# Redesigning a minibinder for a bacterial Clp ATPase domain protein

The target is a bacterial Clp ATPase C-terminal domain-containing protein.

Target sequence: MRNALTKQYKQLFDMDHVELEFTEEALDIVAKMAIERQTGARGLRAILENAMRDVMYKVPSISEKLEKVIITKATIEGEEAELVDKPKVIKPKNQLPSA

Starting binder: SAAQSLANQLEVFIKLIEFALAALAEKVDGKKLVEMSEDEAKAHQKELVKEIMEDFMRENPSETVRRLKGQKTRLLRKMTKLELDKSRAEAAAQ

The two are predicted to dock like this:
């Protein structure tokens, strides 16, 4: 158990990093849902995991260009998360002179 | 990979929330902000895991960890305020 948790923390620092951010409005509605449902930490985990489900499905195909995922109020309500791509720094190689 | 990074950040965020909720539940005695599932056999290990996580994060500062901690703190503050407002409204209705 302790080794698994330590591995999770170490992997967070060792790999390609996509930042996870929640807006204040997202935190507001998560808090409201948690209190209204009275379902405890399990319900809180379900709310957050449900919001992340669509993003986690997409990440394997877009991860190379992704810088940040922003969870908004709409995301908590079932809409898509905001995806922020890395700045595109395209090294000019073999550029066509006729362009 | 980036998927693992997101999954790890989400799990750290949830763990920070769970540890903080356990501390709040102990303090608020008789009022549960959010129910937490655990057994008595894990009480010692829970405290040890918390200490290991806090030590690891202190020794490995990161903007990501700081952001997750800040978001956890803001979330719990909002929940505490809503719970207090709910309790006051219920008392006033009597």
């Amino acid at each position: 158990m302790r080794n698994a948790l330590t591995k999770q923390y170490k992997q967070l620092f060792d790999m390609d990093h996509v930042e996870l951010e929640f807006t204040e409005e997202a935190l507001d509605i998560v808090a409201k849902m948690a209190i209204e449902r009275q379902t405890g930490a399990r319900g809180l985990r379900a709310i957050l995991e449900n919001a992340m489900r669509d993003v986690m499905y997409k990440v394997p195909s877009i991860s190379e260009k992704l810088e940040k995922v922003i969870i908004t109020k709409a995301t908590i309500e079932g809409e898509e998360a905001e995806l922020v791509d890395k700045p595109k720094v395209i090294k000019p190689k073999n550029q066509l002179p006729s362009a | 990979s980036a998927a693992q990074s997101l999954a790890n950040q989400l799990e750290v965020f949830i763990k920070l929330i769970e540890f903080a909720l356990a501390a709040l539940a102990e303090k608020v005695d008789g009022k549960k902000l959010v129910e937490m599932s655990e057994d008595e056999a894990k009480a010692h290990q829970k405290e040890l895991v918390k200490e290991i996580m806090e030590d690891f994060m202190r020794e490995n500062p990161s903007e990501t960890v700081r952001r997750l901690k800040g978001q956890k703190t803001r979330l719990l503050r909002k929940m505490t305020k809503l719970e207090l407002d709910k309790s006051r409204a219920e008392a006033a209705a009597q």

Every structure and every effect on binding described here comes from computation, not experiment.

## Leu6Glu, Ile14Asp and Gln71Met

The binder's Leu6, in helix 1, nestles among target Val18, Leu20, Met56, Val59 and Val69. Its Ile14 touches target Arg45, and its Gln71, in helix 4, hydrogen-bonds to the target's Phe22 backbone. Do these substitutions weaken binding?

Yes, predicted binding is far weaker, with no reliable pose. Putting a carboxylate among greasy side chains is a likely contributor.

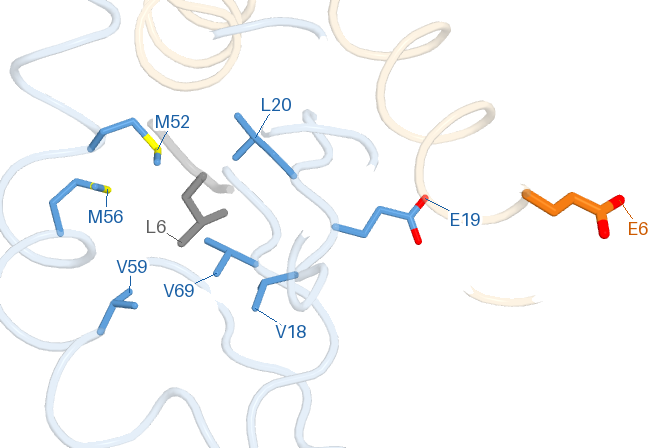
Leu6Glu overlaid on the earlier pose (old side chain gray, new orange), with target residues including Val18, Leu20 and Met56 in blue. Here and below, any dashes link polar atoms that lie close in one sampled model; the discussion ignores those that don't recur across predictions.

## Glu11Ile, Glu18Asp and Glu35Gln

Binder Glu11 and Glu18, in helix 1, both form salt bridges with target Arg45, while binder Glu35 grazes target Thr39 through Arg42. Would you agree that this candidate binds better?

The prediction disagrees: it is far worse, and its placement is uncertain. Removing one acid and shortening another may leave target Arg45 poorly paired.

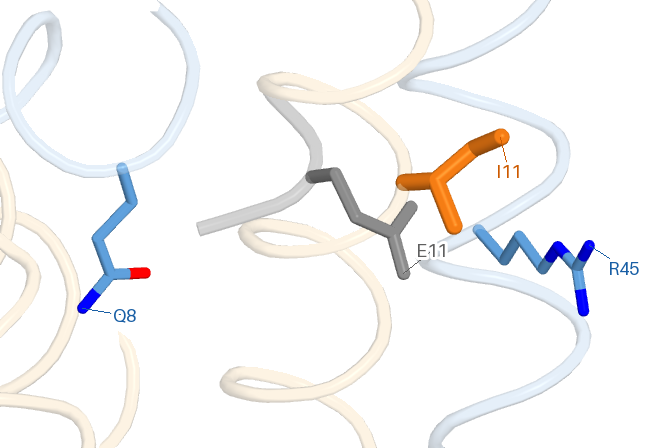
Glu11Ile beside target Gln8 and Arg45.

## Ser5Gln, Val34Met and Arg74Tyr

The binder's Ser5 brushes the target around Asp16, its Val34 rests on target Gly40, and its Arg74 pairs with target Glu24. Do the substitutions affect binding?

They seem to: modelled binding weakens sharply. Binder Gln5 hydrogen-bonds to the target's Asp16 backbone and binder Tyr74 to target Asp28, but the new methionine finds no lasting partner. The added bonds may not repay the lost salt bridge and packing, including packing on target Tyr9.

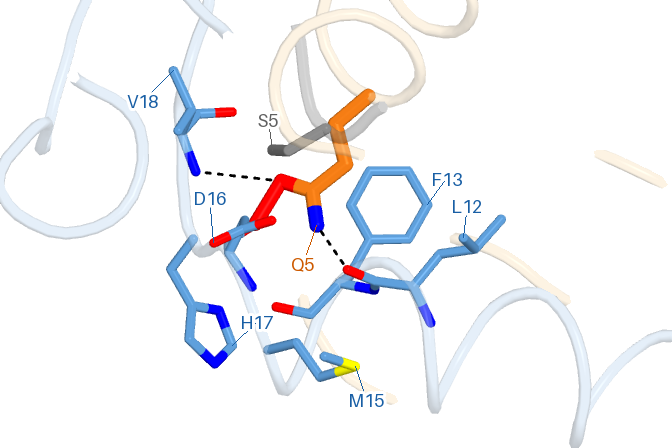
Ser5Gln near target Met15, Asp16 and His17.

## Arg67Pro, Arg74Lys and Met79Pro

In binder helix 4, Arg67 and Arg74 pair with target Glu19 and Glu24, and Met79 lies against target Ala31, Ile35 and Leu44. Is complex formation favored or disfavored?

Strongly disfavored, by prediction, with no dependable pose. Proline lacks the backbone hydrogen-bond donor a helix needs, so two could distort this one.

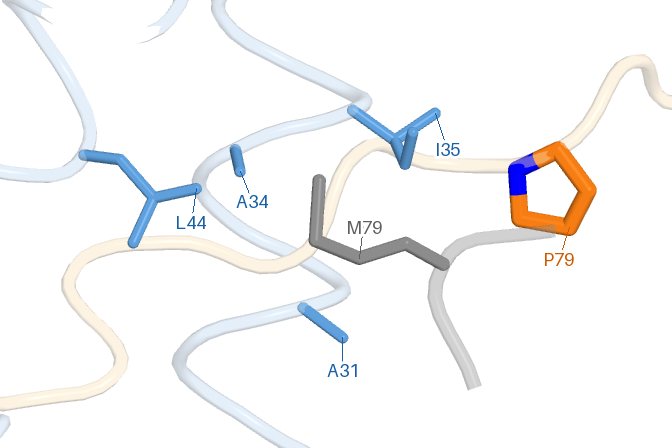
Met79Pro overlaid on the earlier pose, with target Ala31, Ile35 and Leu44.

## Ala7Glu, Glu35Lys and Leu82Ala

Binder Ala7 and Glu35 only skim the target, whereas Leu82, in helix 4, covers target Ala31, Lys32 and Ile35. Which way does binding move?

Downward, in the model. Binder Ala82 loses target Ala31, binder Lys35 has no stable partner, and binder Glu7 just brushes target Met56. A charge near that hydrophobic residue might be unwelcome, but the three effects cannot be separated.

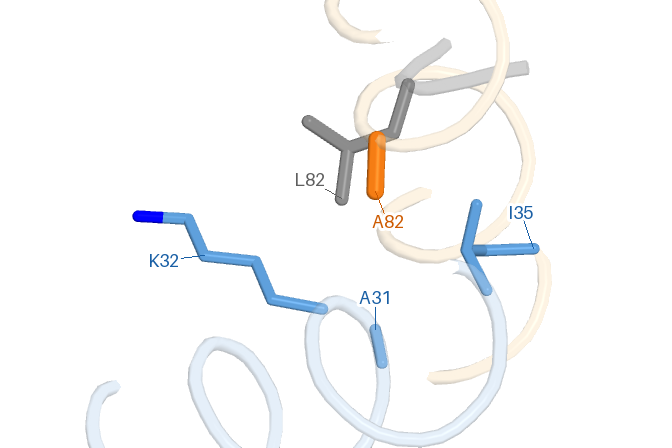
Leu82Ala beside target Ala31, Lys32 and Ile35.

## Gln4Tyr, Glu18Asp and Lys42Asn

The binder's Gln4 touches target Met15, its Glu18 pairs with target Arg45, and its Lys42 has no regular partner. True or false: these substitutions cost binding.

True, the predicted loss is large, and no trustworthy pose emerges. Aspartate keeps the charge but may fall short of target Arg45, although Glu18Asp is not tested alone.

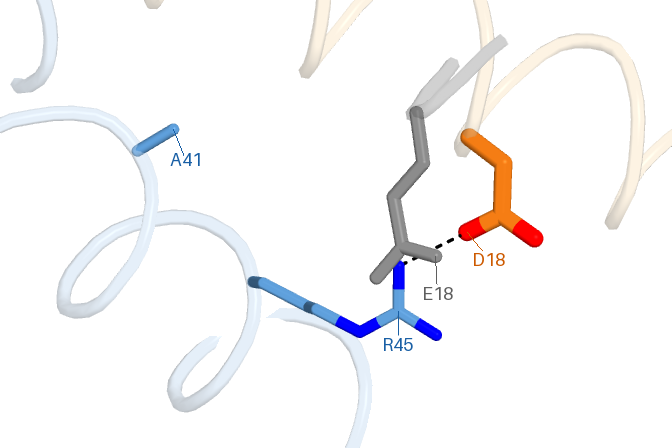
Glu18Asp with target Ala41 and Arg45.

## Leu33Phe, Glu35Ile and Leu75Val

Leu33 and Glu35, in binder helix 2, make only glancing contacts. Leu75, in helix 4, presses against target Leu27, Val30 and Ala31. Is this candidate a weaker binder?

Yes, far weaker in the prediction, which cannot place it securely. Valine is shorter than leucine and less comfortable in helices, so it may fill this patch poorly.

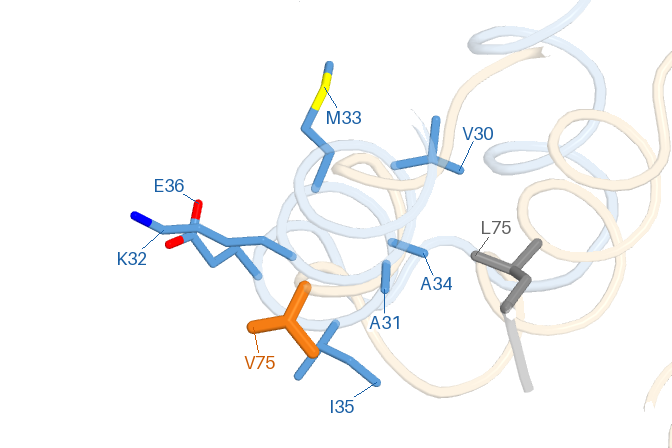
Leu75Val overlaid on the earlier pose, with target Val30, Ala31 and Ala34.

## Ala3Ser, Ala7Ser and Gln9Asn

Binder Ala3 touches target Val59, and binder Ala7 grazes target Met56. Further along helix 1, Gln9 hydrogen-bonds to the target backbone at Val18 and Leu20. Suppose someone calls this candidate better: agree or disagree?

Disagree; it is computed to be far worse, without a credible pose. Backbone groups have little freedom to move, so the shorter asparagine may miss them.

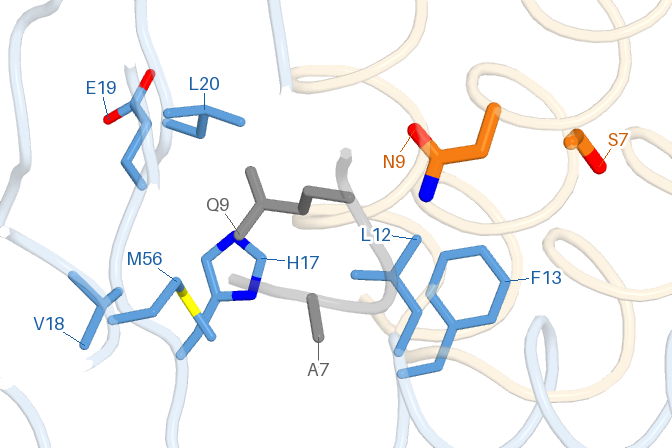
Gln9Asn and Ala7Ser overlaid on the earlier pose, with target Val18, Leu20 and Met56.

## Leu10Gln, Glu35Arg and Gln71Thr

The binder's Leu10 sits against target Leu48, Glu49 and Met52, its Glu35 is peripheral, and its Gln71 bonds to the target's Phe22 backbone. Does binding change?

Apparently so: predicted binding falls steeply, leaving the new contacts uncertain. Glutamine plausibly suits the largely hydrophobic patch poorly, and threonine may be too short for the backbone bond.

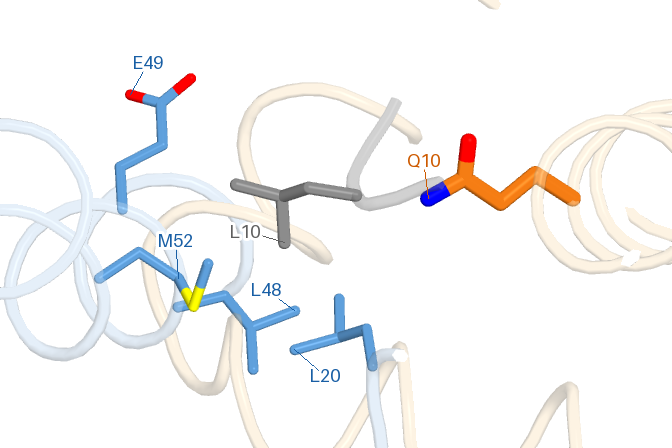
Leu10Gln overlaid on the earlier pose, with target Leu20, Leu48, Glu49 and Met52.

## Leu48Phe, Gln71Thr and Leu75Val

The binder's own Leu48, in helix 3, brushes target Arg2. Its Gln71 holds target Phe22, and its Leu75 covers the target patch around Val30. Do the substitutions favor or disfavor the complex?

They heavily disfavor it in the model. The binder shifts, and none of the new side chains keeps hold of the target. A salt bridge appears between binder Lys46 and target Asp28, but probably cannot make up for two shortened anchors on helix 4.

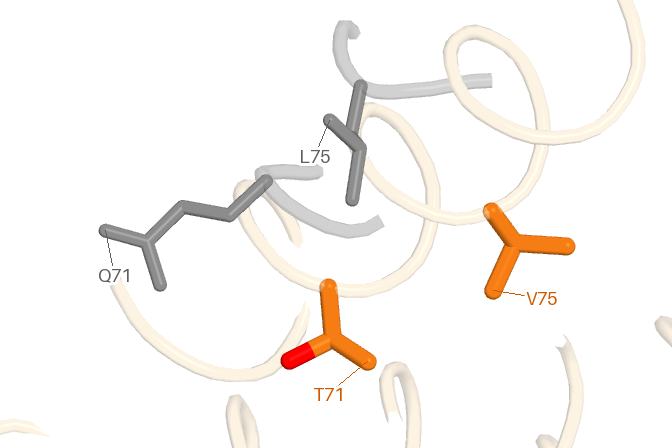
Leu75Val and Gln71Thr, with the old binder overlaid on the new pose and no target residue near enough to draw.

## Gln9Arg, Phe56Leu and Arg74Glu

The binder's Gln9 bonds to the target backbone, its Phe56 leans on target Tyr9, Lys10 and Phe13, and its Arg74 pairs with target Glu24. Where does binding go?

Far downward, by prediction, with no settled pose. Charge reversal probably sets up repulsion with target Glu24, and arginine may not fit where glutamine does.

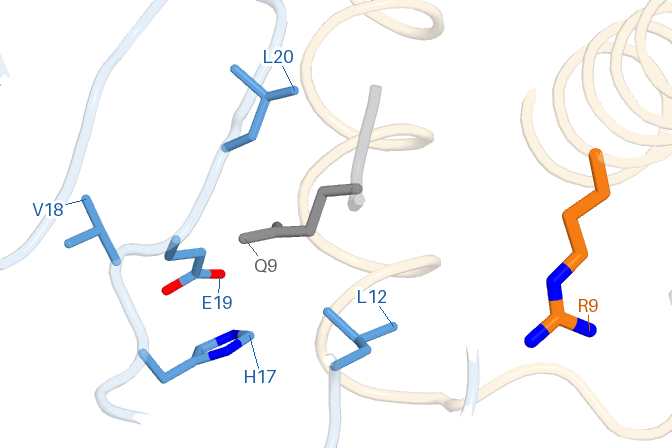
Gln9Arg overlaid on the earlier pose, with target Leu12, Val18 and Leu20.

## Glu35Ser, Phe56Met and Lys86Leu

Binder Glu35 and Lys86 make light contacts, the latter with target Ile35 and Gln38, while binder Phe56 meets the rings of target Tyr9 and Phe13. True or false: this candidate gives up binding.

True; the computed loss is large and the placement unreliable. Losing an aromatic ring from helix 3 could matter, but the contacts offer no firm explanation.

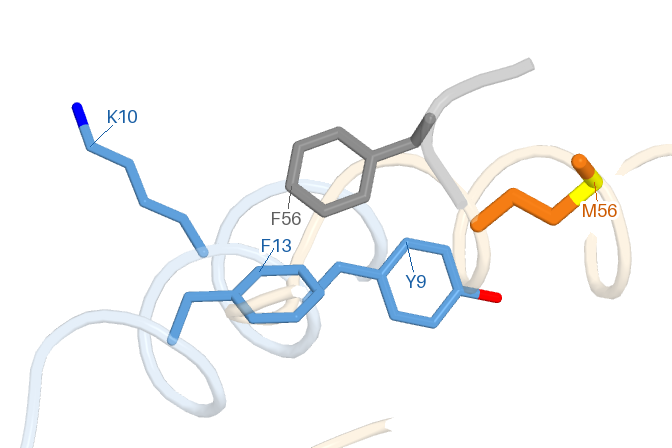
Phe56Met overlaid on the earlier pose, with target Tyr9, Lys10 and Phe13.

## Ala3Gly, Arg74Pro and Glu83Lys

The binder's Ala3 contacts target Val59, its Arg74 bridges to target Glu24, and its Glu83 skims target Ile35. Does binding get weaker?

Yes, it is expected to be much weaker, and no convincing pose appears. Glycine and proline both tend to destabilize helices, and proline cannot supply the salt bridge, so shape and charge pairing may both suffer.

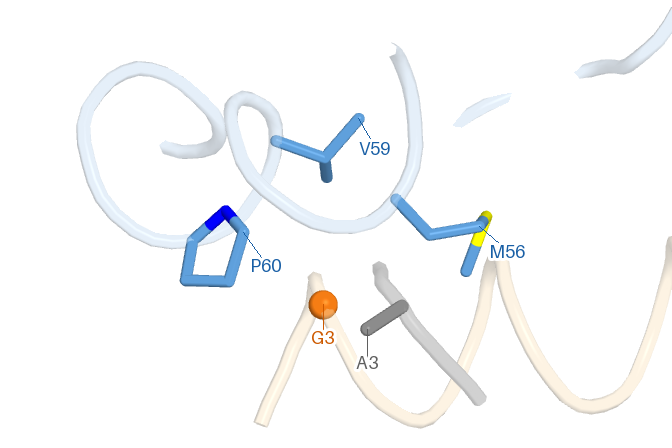
Ala3Gly near target Met56, Val59 and Pro60.

## Asp39Lys, Thr80Val and Leu82Ala

Binder Asp39 (helix 3) and Thr80 (helix 4) have no consistent target contact, while binder Leu82 covers target Ala31, Lys32 and Ile35. Agree or disagree: this candidate beats the current lead.

Agree, it is predicted to bind better, and all three substitutions carry forward. Binder Lys39 and Val80 stay off the interface, and Ala82 touches only target Ile35.

The pose shifts: binder Leu10 now reaches target Leu20, and binder Gln71 gains a hydrogen bond to that residue's backbone, while the start of helix 1 loses some packing. This reseating may explain the gain. Leu82Ala also appears in an earlier, weaker candidate, so it cannot take the credit alone.

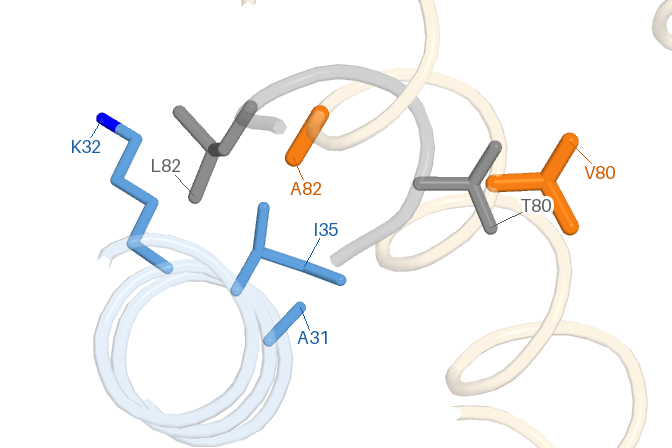
Leu82Ala and Thr80Val with target Ala31, Lys32 and Ile35.

## Ser1Tyr, Gln71Trp and Leu75Phe

In the current lead, Ser1 grazes target Asp16, Gln71 bonds to the target backbone at Leu20 and Phe22, and Leu75 covers target Leu27, Val30 and Ala31. Do three aromatics affect binding?

They seem to: predicted binding weakens. Binder Tyr1 remains marginal and Phe75 keeps leucine's partners. Binder Trp71 lies against target Phe22 but forfeits the backbone bonds, the likeliest cost.

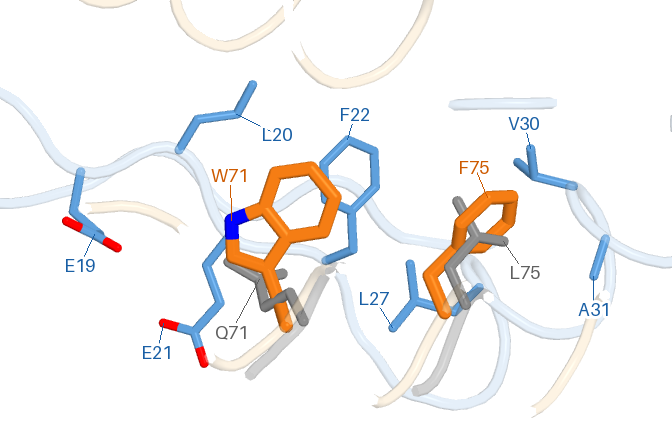
Gln71Trp and Leu75Phe with target Leu20, Phe22, Leu27 and Val30.

## Ser5His, Leu10Arg and Lys78Glu

The binder's Ser5 hydrogen-bonds to target His17, its Leu10 sits among target Leu20, Leu48 and Met52, and its Lys78 pairs with target Glu24 and Asp28. Is the complex favored or disfavored?

Greatly disfavored in the model, with no clear pose. Arginine would bury a charge and glutamate would face two acids; either could be costly.

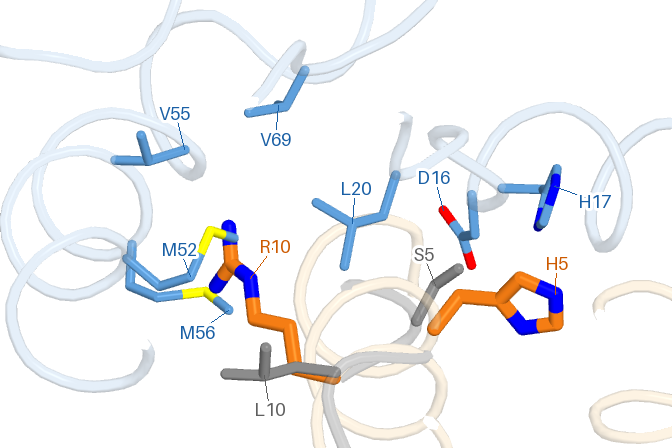
Leu10Arg and Ser5His overlaid on the earlier pose, with target His17, Leu20 and Met52.

## Ala23Ser, Lys72Leu and Asp85Glu

Binder Ala23, in helix 1, and Lys72 and Asp85, in helix 4, make no sustained contact with the target. In which direction does binding move?

Upward, by prediction, and this candidate becomes the current lead. The new side chains also stay clear of the target. Elsewhere, binder Phe13 gains contact with target Leu20, and binder Glu11 is no longer close to the like-charged target Glu49. An indirect adjustment is plausible, though the contacts do not show how it arises.

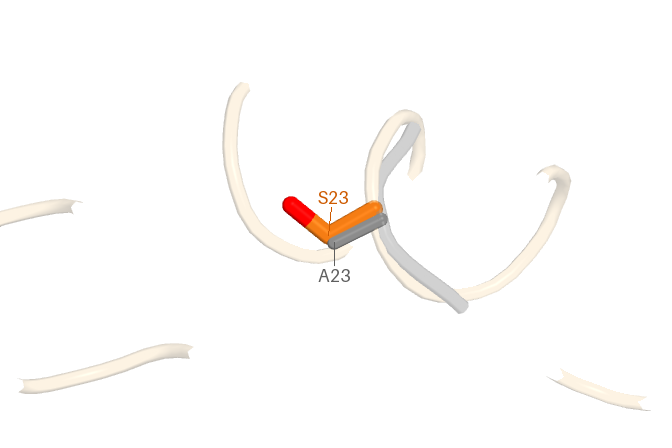
Ala23Ser, with no target residue near enough to draw.

## Gln71Tyr, Met79Leu and Ala82Met

Binder Gln71 holds the target backbone at Leu20 and Phe22. Binder Met79 touches target Ala31, Ala34 and Ile35, sharing the last with binder Ala82. True or false: these substitutions sacrifice binding.

True, modelled binding drops. Binder Tyr71 hydrogen-bonds to target Glu21 instead, binder Leu79 loses target Ala34, and binder Met82 adds target Ala31 and Lys32. The extra packing probably fails to replace the backbone bonds.

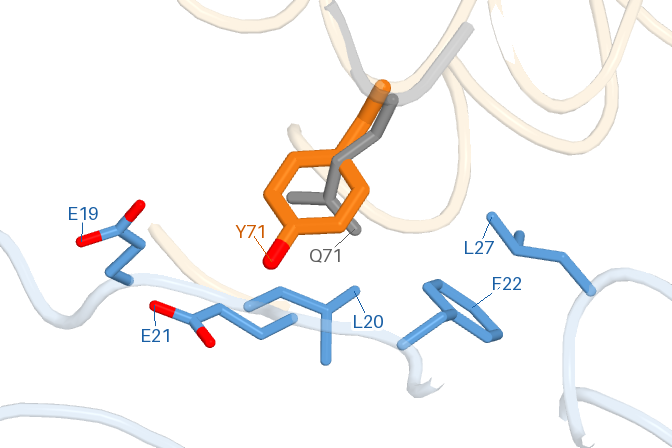
Gln71Tyr with target Leu20, Glu21, Phe22 and Leu27.

## Glu18Trp, Gln71Tyr and Met79Tyr

The binder's Glu18 pairs with target Arg45, its Gln71 bonds to the target backbone, and its Met79 meets target Ala31, Ala34 and Ile35. Is this candidate weaker than the current lead?

Yes, far weaker by prediction, with its pose unresolved. The rings likely disrupt both the salt bridge and the backbone bonds, and may crowd the interface.

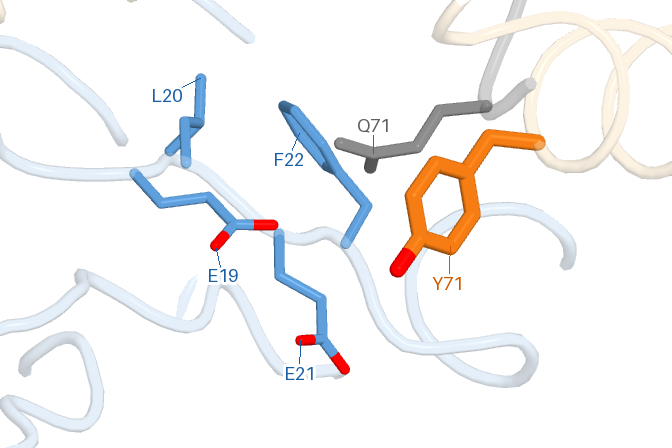
Gln71Tyr beside target Glu19, Leu20, Glu21 and Phe22.

## What this target wants from a binder

The best design carries Ala23Ser, Asp39Lys, Lys72Leu, Thr80Val, Leu82Ala and Asp85Glu. It is predicted to bind far better than the start, with a confidently modelled interface.

Final binder: SAAQSLANQLEVFIKLIEFALASLAEKVDGKKLVEMSEKEAKAHQKELVKEIMEDFMRENPSETVRRLKGQLTRLLRKMVKAELEKSRAEAAAQ

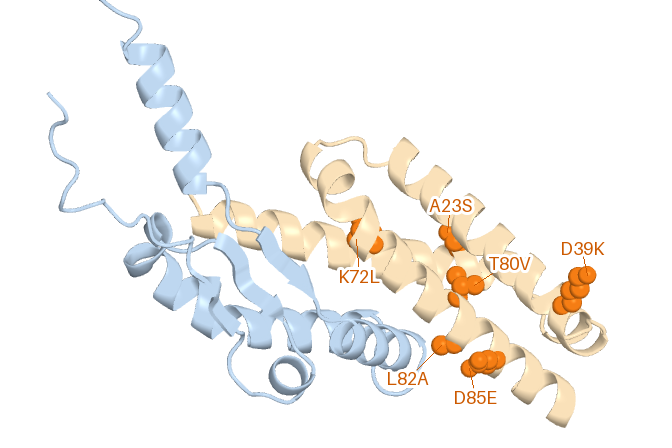
The final complex, with the target pale blue, the binder pale orange and side chains that differ from the start as orange spheres.

Substitutions always come in threes here, so lessons about single positions are inferences. The predictions favor an interface carried by binder helices 1 and 4, with hydrophobic side chains on both. Binder Leu6, Leu10 and Phe13 gather around target Leu20, while binder Leu75 and Met79 cover the target helix from Leu27 to Ile35.

They also favor glutamine at binder positions 9 and 71, long enough to hydrogen-bond to the target backbone at Val18, Leu20 and Phe22. Complementary charges complete the fit: binder Glu11 and Glu18 face target Arg45, and binder Arg74 and Lys78 face the acidic patch of target Glu24 and Asp28.

The predictions argue against helix prolines, charges in hydrophobic patches, reversed salt bridges, and shorter or aromatic replacements for the glutamines. Both predicted gains leave the central residues intact and alter positions at or beyond the rim of the interface.